Designing a nanobody against a bacterial plasmid stabilization system protein

The target, a plasmid stabilization system protein from bacteria: MRIVWTRSALRDAYAQADYIARSNPLAAARLLEDLLDAADGLVLFPDRGRPGRNGTRELTLVPPFVMVYAVDRAAGEVRVLRVWHGAQQH

The starting nanobody (VHH): QVQLVESGGGLVQAGGSLRLSCAASGYTISSTETGWFRQAPGKEREGVAAMLKPKNELLYADSVKGRFTISRDKGKNTVYLQMDSLKPEDTATYYCAAVARLGRGFSFLHWGQGTQVTVSS

Computed backbone of the complex, before any changes:
Amino acid sequence: MRIVWTRSALRDAYAQADYIARSNPLAAARLLEDLLDAADGLVLFPDRGRPGRNGTRELTLVPPFVMVYAVDRAAGEVRVLRVWHGAQQH
Amino acid sequence: QVQLVESGGGLVQAGGSLRLSCAASGYTISSTETGWFRQAPGKEREGVAAMLKPKNELLYADSVKGRFTISRDKGKNTVYLQMDSLKPEDTATYYCAAVARLGRGFSFLHWGQGTQVTVSS
């Protein structure tokens, strides 16, 4: 089992961190690390997140953000698809 | 090169205790998620215990909860599994696994070679 971040998910994470970095660069770096760590734990426990739309799952370990992911057991992958701020409608 | 080496396995009577060690080289164990897995003959490998981030959450399989404790020693770059009140059904090969990041957006599991635990009744 491995973690793969899509290009969209990486852009989401860096965009959230860039916004925070304008006033607090250390908090931005911690956010990125926390998001990466939260995703990494999914190779150990892929069902840790709650069910989401269209067969996806959602991980909420790094408030206020929601990490949307899919588990592809045939490919042996957990794919991180998007990272949303919890107040955003997507 | 990243390596994980398990030790501390052996033969023990039911009700006994063992402590497994997983020594890491090639990266810092405290900077990643780490877990213990086990596999009995003819069965699929199953998760036993994990030390997860970002909140240093400890997770255990229901079958070992209250009996097994995962811990680490940052100074020795080592993760431990303390196994108390051992039962014959705990008999398995025990594997240490750690998450390795290759770069931004890719992570996979590194596995140790395993150590045998045999619990006799």
């Amino acid at each position: 089992m491995r973690i793969v971040w899509t290009r969209s998910a990486l852009r989401d994470a860096y965009a959230q961190a860039d916004y925070i970095a304008r006033s607090n660069p250390l908090a931005a770096a911690r956010l990125l690390e926390d998001l990466l760590d939260a995703a990494d734990g999914l190779v150990l426990f892929p069902d840790r997140g709650r069910p989401g739309r269209n067969g996806t799952r959602e991980l909420t370990l790094v408030p206020p953000f929601v990490m949307v992911y899919a588990v592809d057991r045939a490919a042996g992958e957990v794919r991180v698809l998007r990272v949303w701020h919890g107040a955003q409608q997507h | 090169q990243v390596q994980l080496v398990e030790s501390g396995g052996g033969l023990v009577q039911a009700g006994g205790s063992l402590r497994l060690s997983c020594a890491a080289s090639g990266y810092t164990i405290s900077s990643t998620e780490t877990g213990w897995f086990r596999q009995a003959p003819g069965k699929e490998r199953e998760g036993v215990a994990a030390m997860l981030k970002p909140k240093n959450e400890l997770l255990y399989a229901d079958s070992v909860k209250g009996r097994f404790t995962i811990s680490r020693d940052k100074g020795k770059n080592t993760v431990y599994l303390q196994m108390d009140s051992l039962k014959p059904e705990d008999t398995a090969t025990y594997y240490c696994a750690a998450v390795a990041r290759l770069g931004r957006g890719f992570s996979f599991l590194h596995w140790g070679q395993g150590t045998q635990v045999t619990v006799s009744s």

The site centers on a helical stretch of the target, where acidic Glu33, Asp34, Asp37 and Asp40 lead into Gly41 and nonpolar Val43 and Leu44. It also takes in the target strand from Arg2 to Trp5 and loop residues including Phe45 and Arg48. Numbering is sequential along each chain and follows no antibody scheme.

All structures and changes in binding here come from computation, not experiment. Each round makes replacements in the parent sequence, the best nanobody design so far.

In round 1, what comes of p.Leu59Phe in CDR2 with p.Arg101Asn in CDR3?

Result: The variant is a far poorer predicted binder and cannot be placed reliably on the target. In the parent sequence, Leu59 rests on target Phe45, while Arg101 lies against target Leu36 and forms salt bridges with target Glu33, Asp37 and Asp40. Short, neutral asparagine cannot supply those bridges, a plausible cause, although Phe59 may contribute.

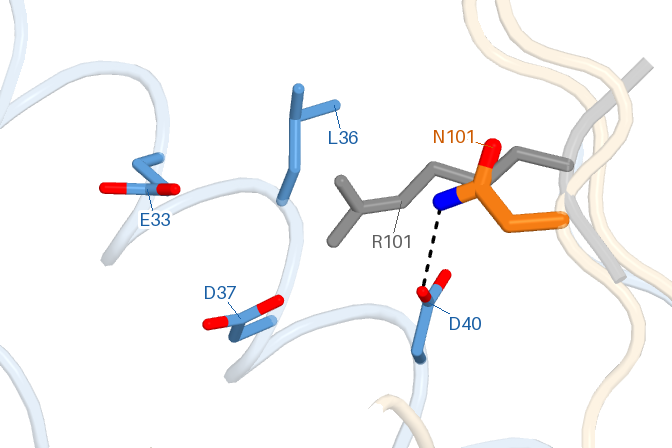
The p.Arg101Asn replacement, old side chain in gray and new in orange, with target Glu33, Leu36, Asp37 and Asp40 in blue. Here and below, any dashes link polar atoms that lie close in one sampled model; some don't hold up in repeat predictions, and the text doesn't count them.

How does round 2 fare with p.Thr34Met in CDR1 and p.Phe106Arg in CDR3?

Result: The pair is computed to be favorable and is carried forward. Binder residue 34 only grazes target Leu44 before and after, and position 106 trades packing on target Val4 for marginal contact with Ile3. Binder Glu33 also loses a close like-charge approach to target Asp40, which may help; the replaced residues' own contacts explain little.

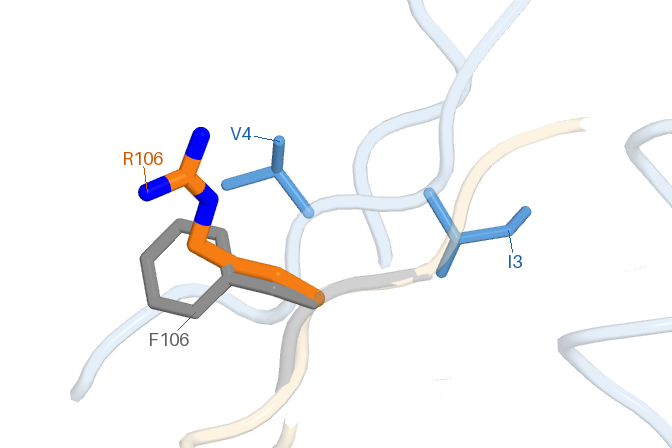
The p.Phe106Arg replacement beside target Ile3 and Val4.

What do p.Pro54Leu in CDR2 and p.Arg106Trp in CDR3 do in round 3?

Result: They give a poorer predicted binder, which docks differently. Binder Pro54 sits against target Asp34 and Ala38, whereas Leu54 finds no lasting partner. Position 106 leaves target Ile3, its tryptophan meeting target Gly41 and Phe45 and hydrogen bonding to the Gly41 backbone. These gains apparently do not make up for losing the original arrangement.

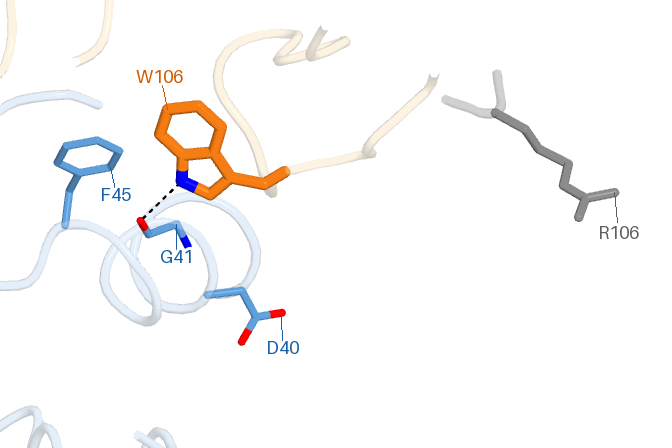
The p.Arg106Trp replacement near target Asp40, Gly41 and Phe45, with the old binder overlaid on the new pose.

What follows in round 4 from p.Leu52Met in CDR2 and p.Gly105Ile in CDR3?

Result: This is computed to be strongly unfavorable, with no dependable docking. In the parent sequence, Leu52 contacts target Leu44 and Arg48, and Gly105 bonds backbone to backbone with target Trp5. Branched isoleucine might distort that pairing, but its effect cannot be separated from methionine's.

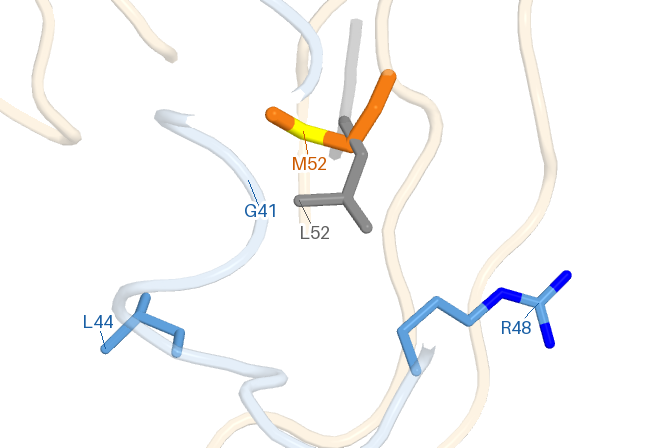
The p.Leu52Met replacement with target Gly41, Leu44 and Arg48.

In round 5, how do the CDR3 neighbors p.Arg104Gln and p.Gly105Tyr perform?

Result: The design is a poorer predicted binder. Binder Arg104 only brushes target Leu10, while Gln104 hydrogen bonds to target Tyr14. Binder Tyr105 keeps the backbone bond to target Trp5 and adds packing on Leu10. The contacts do not explain the decline; perhaps the loop benefits from glycine's flexibility.

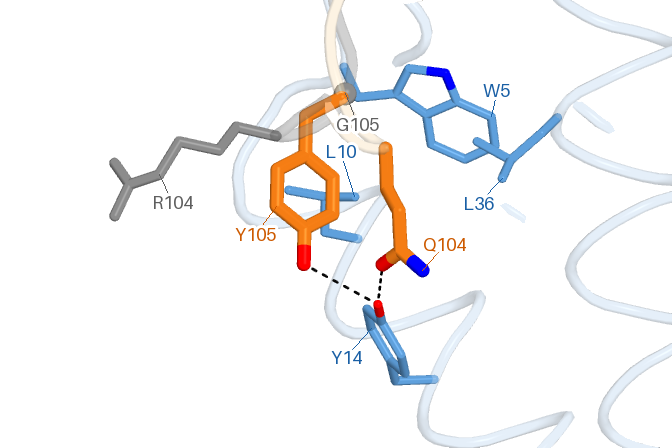
The p.Arg104Gln and p.Gly105Tyr replacements with target Trp5, Leu10, Tyr14 and Leu36.

What happens when round 6 combines p.Lys53Arg in CDR2 with p.Arg101Gly in CDR3?

Result: A far poorer predicted binder emerges, its placement uncertain. Binder Lys53 lies against target Asp37, and arginine preserves its charge. Glycine at 101, however, removes the side chain that bridges the target's acidic cluster, making it the likelier cause.

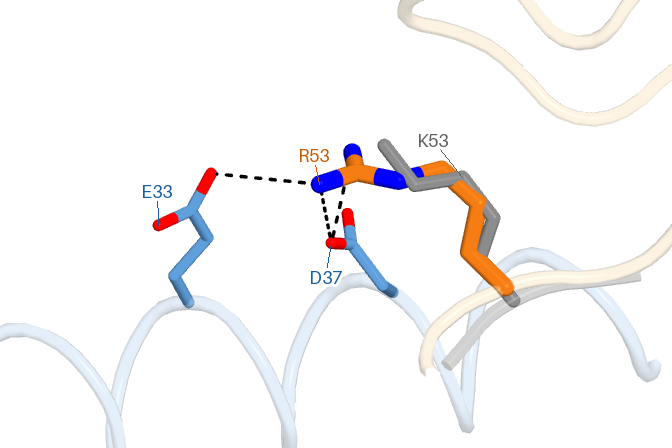
The p.Lys53Arg replacement near target Glu33 and Asp37.

What does round 7 yield with p.Leu59Ala in CDR2 and p.Leu109Thr in CDR3?

Result: The change is computed to be unfavorable. Binder Ala59 still meets target Phe45 and Arg48, but Thr109 loses leucine's hold on target Val43 and Leu44. The nanobody shifts, its Leu52 leaving target Leu44 and its Asp62 nearing like-charged target Asp47. Lost nonpolar packing may outweigh gains such as a salt bridge from binder Arg106 to target Asp37.

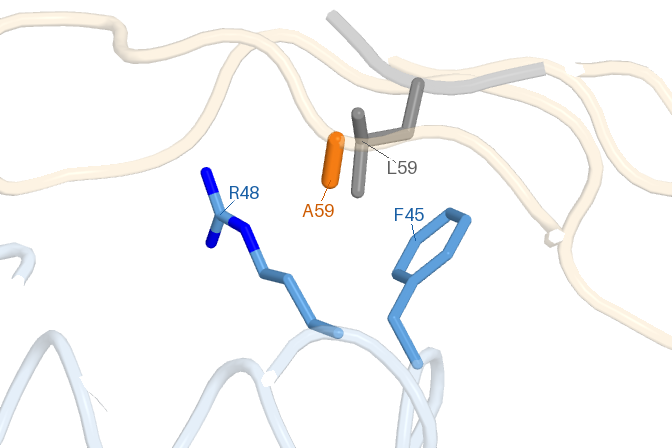
The p.Leu59Ala replacement beside target Phe45 and Arg48.

How does p.Leu59Phe in CDR2 do alongside p.Ser107Asn in CDR3 in round 8?

Result: The combination is computed to be very unfavorable and yields no trustworthy complex. Binder Leu59 contacts target Phe45 and Arg48. Binder Ser107 nestles against target Ile3, pairs with its backbone and hydrogen bonds to target Asp40. Asparagine may be too large there, though Phe59, shared with round 1, is also suspect.

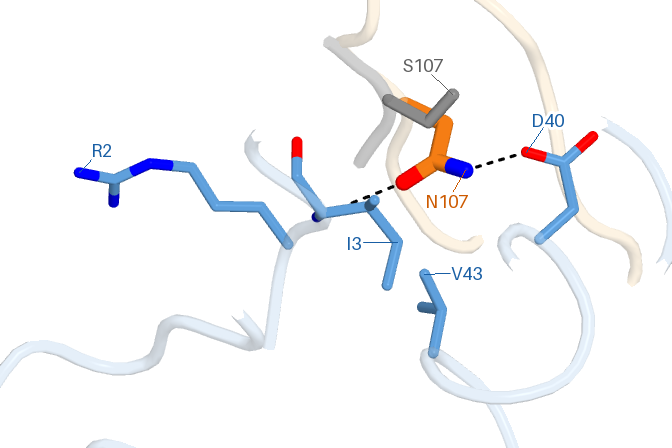
The p.Ser107Asn replacement with target Arg2, Ile3, Asp40 and Val43.

In round 9, what is the effect of p.Glu33His in CDR1 with p.Arg101Asn in CDR3?

Result: This is a much poorer predicted binder, with no clear docking position. Binder Glu33 touches target Asp40 and bonds to the target Gly41 backbone, but sits near like-charged target Asp37. Histidine should ease that repulsion, so the missing Arg101 salt bridges are the more plausible cause, as in rounds 1 and 6.

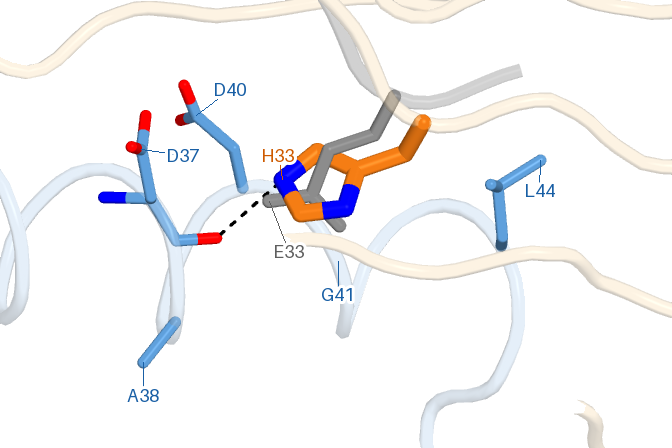
The p.Glu33His replacement with target Asp37, Ala38, Asp40, Gly41 and Leu44.

What do p.Leu52Trp in CDR2 and p.Ser107Phe in CDR3 bring in round 10?

Result: Together they are computed to be highly unfavorable, leaving the complex ill defined. Large rings replace binder Leu52, against target Leu44 and Arg48, and binder Ser107, against target Ile3 and Asp40. Either could crowd the interface, and phenylalanine lacks serine's hydrogen-bonding hydroxyl.

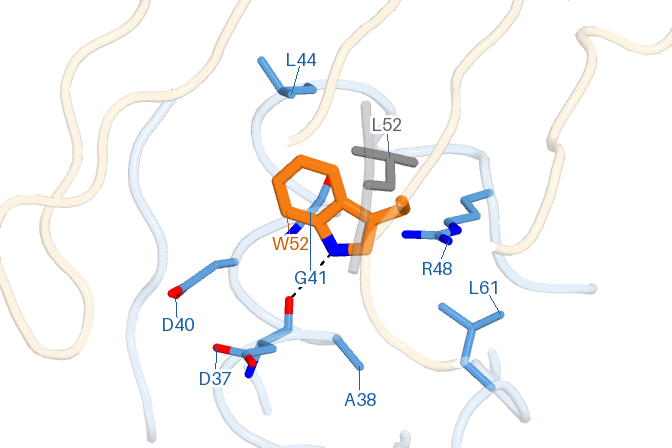
The p.Leu52Trp replacement among target Asp37, Ala38, Asp40, Gly41, Leu44, Arg48 and Leu61.

How does round 11 turn out with p.Glu33Asn in CDR1 and p.Lys53Leu in CDR2?

Result: The variant is a better predicted binder and becomes the parent sequence. Binder Asn33 lies against target Asp40 and Gly41, and hydrogen bonds to the backbone of target Asp37 instead of Gly41. Binder Leu53 rests on target Asp37, as lysine does. Removing a negative charge beside the acidic helix probably helps, though neither replacement is tested alone.

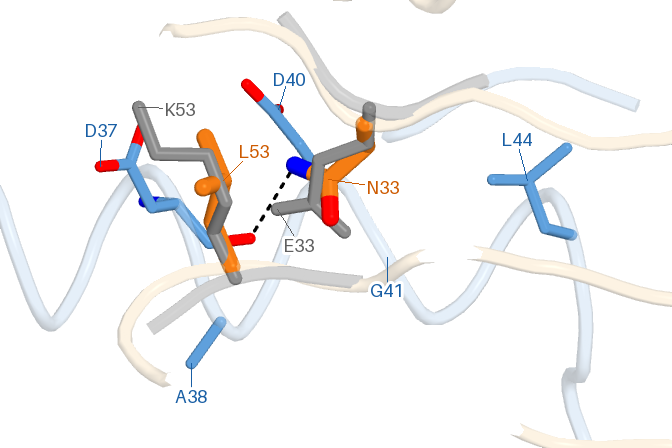
The p.Glu33Asn and p.Lys53Leu replacements with target Asp37, Ala38, Asp40, Gly41 and Leu44.

In round 12, what comes of p.Ile29Val in CDR1 and p.Arg106Ser in CDR3?

Result: They make a poorer predicted binder. Binder position 29 has no consistent target partner in either form, and both arginine and serine at 106 only skim target Ile3. The contacts leave this outcome unexplained.

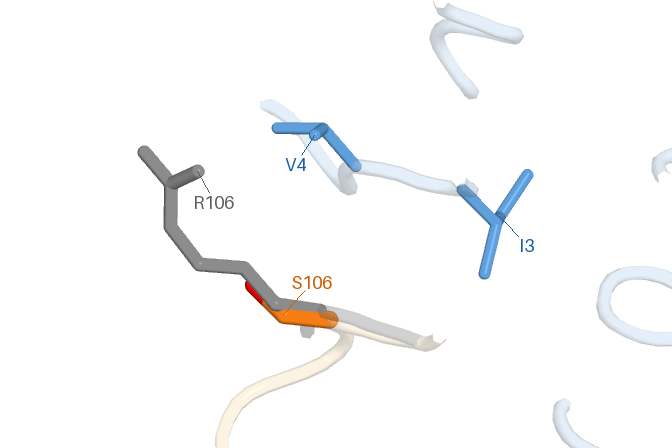
The p.Arg106Ser replacement near target Ile3 and Val4.

What does p.Ser107Leu in CDR3 do by itself in round 13?

Result: The single replacement is computed to be strongly unfavorable. Leucine touches target Asp40 but loses serine's hydrogen bond to it, along with the packing and backbone pairing at target Ile3. Binder Ala50 and Leu52 also leave target Leu44, although new contacts form with target Phe45 and Arg48. Taken with rounds 8 and 10, this suggests that position 107 needs a small side chain.

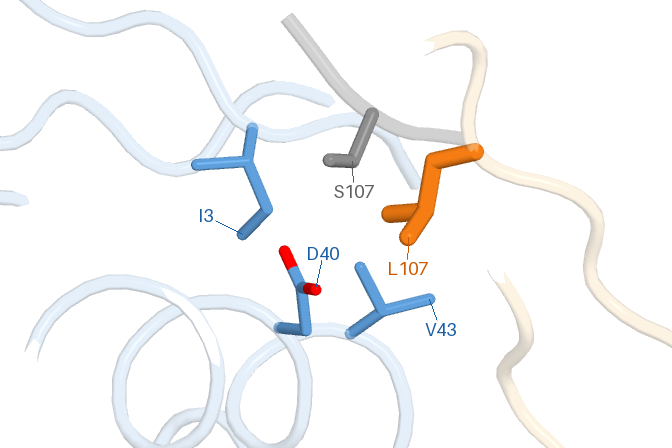
The p.Ser107Leu replacement with target Ile3, Asp40 and Val43.

How do p.Asn33Arg in CDR1 and p.Gly105Phe in CDR3 fare in round 14?

Result: The design is a far poorer predicted binder. Binder Arg33 exchanges asparagine's hydrogen bond and packing for salt bridges to target Asp37 and Asp40. Binder Phe105 contacts target Trp5, Leu10, Tyr14 and Leu36, but glycine's backbone bond to Trp5 is gone. That pairing may matter more than the added contacts, though either replacement could be responsible.

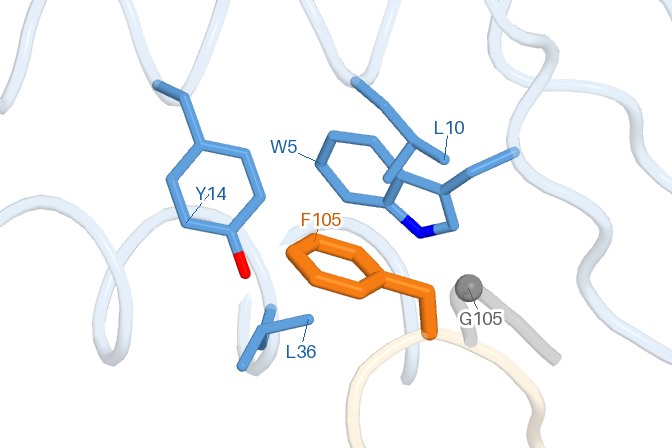
The p.Gly105Phe replacement among target Trp5, Leu10, Tyr14 and Leu36.

What follows from p.Leu52Asn in CDR2 and p.Phe108Glu in CDR3 in round 15?

Result: The pair is computed to be favorable, and both are kept. Binder position 52 moves from target Leu44 and Arg48 to Gly41, while 108 stays at the fringe of target Met1 and Arg2. Binder Leu109 also loses contact with target Leu44. Glutamate might benefit from the positive charge of target Arg2, but no salt bridge appears, and the contacts offer no clear explanation.

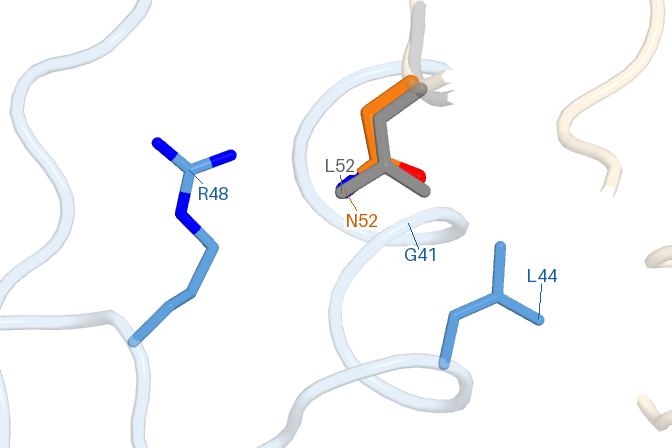
The p.Leu52Asn replacement with target Gly41, Leu44 and Arg48.

In round 16, what does p.Asn52Thr in CDR2 do alone?

Result: It gives a better predicted binder, which becomes the parent sequence. Whereas asparagine lies against target Gly41, threonine hydrogen bonds to target Arg48. The gain belongs to this replacement, plausibly because its compact side chain positions a hydroxyl to meet the arginine.

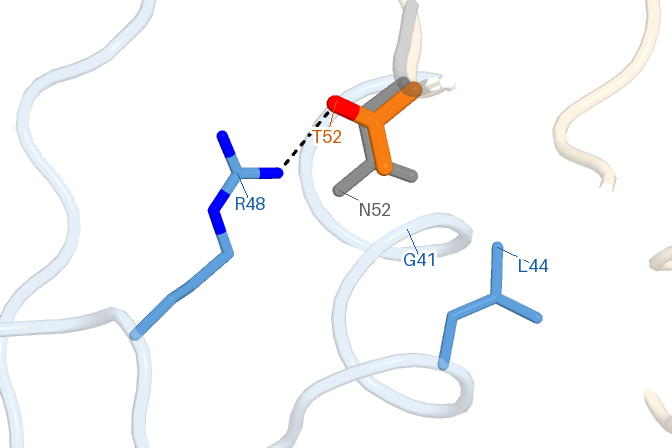
The p.Asn52Thr replacement beside target Gly41, Leu44 and Arg48.

What happens in round 17 with p.Ala50Asp in CDR2 and p.Leu109Ser in CDR3?

Result: These are computed to be very unfavorable. Binder Asp50 keeps alanine's contact with target Phe45 but loses Leu44, and it forms a salt bridge with target Arg48 while binder Glu57 loses its own. Binder Ser109 only grazes target Met1, Val43 and Leu44, where leucine sits against Val43. Polar groups probably suit this nonpolar patch poorly.

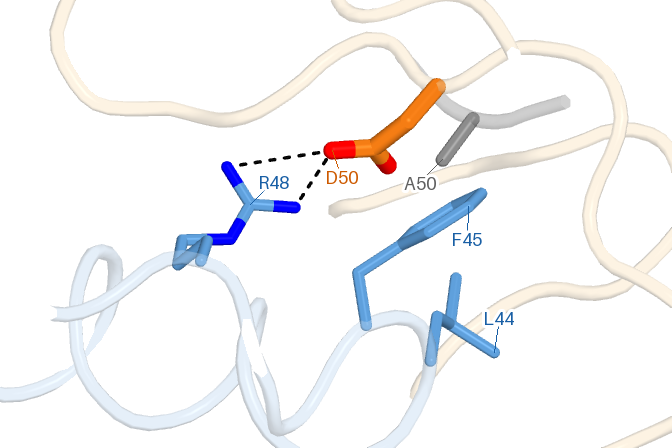
The p.Ala50Asp replacement with target Leu44, Phe45 and Arg48.

The best design overall comes from round 16: QVQLVESGGGLVQAGGSLRLSCAASGYTISSTNMGWFRQAPGKEREGVAAMTLPKNELLYADSVKGRFTISRDKGKNTVYLQMDSLKPEDTATYYCAAVARLGRGRSELHWGQGTQVTVSS

It is a far better predicted binder than the start, with a confidently modelled interface. Relative to the start, it carries p.Glu33Asn, p.Thr34Met, p.Leu52Thr, p.Lys53Leu, p.Phe106Arg and p.Phe108Glu.

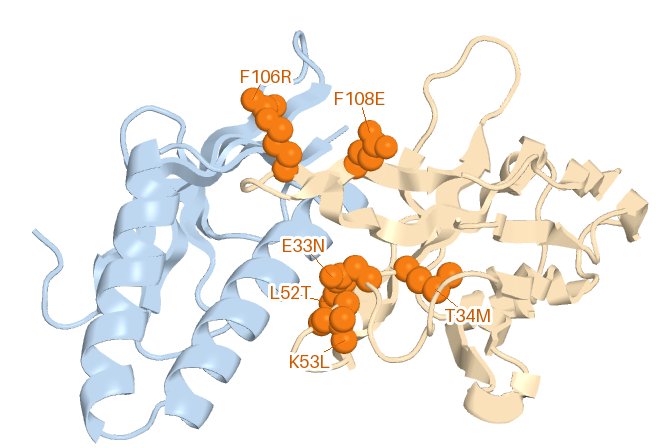
The final complex, target in pale blue and binder in pale orange, with side chains that differ from the start as orange spheres.

What does this target want from a binder?

The predictions favor a CDR3 with Arg101 bridging target Glu33, Asp37 and Asp40, and with small Gly105 and Ser107 pairing with the target strand at Trp5 and Ile3. Along the target helix, they favor neutral, polar Asn33 in the binder, accompanied by Leu53 and Pro54. Nonpolar binder residues Phe37, Ala50, Leu59, Val99 and Leu109 cover target Val43, Leu44 and Phe45, while binder Thr52 and Glu57 offer target Arg48 a hydroxyl and a negative charge.

The predictions disfavor designs that lose Arg101, enlarge 105 or 107, or put polar side chains at 50 and 109, and they suggest avoiding an acid at binder position 33. Only p.Ser107Leu and p.Asn52Thr are tested singly, so the other preferences are inferred from paired replacements and modelled contacts.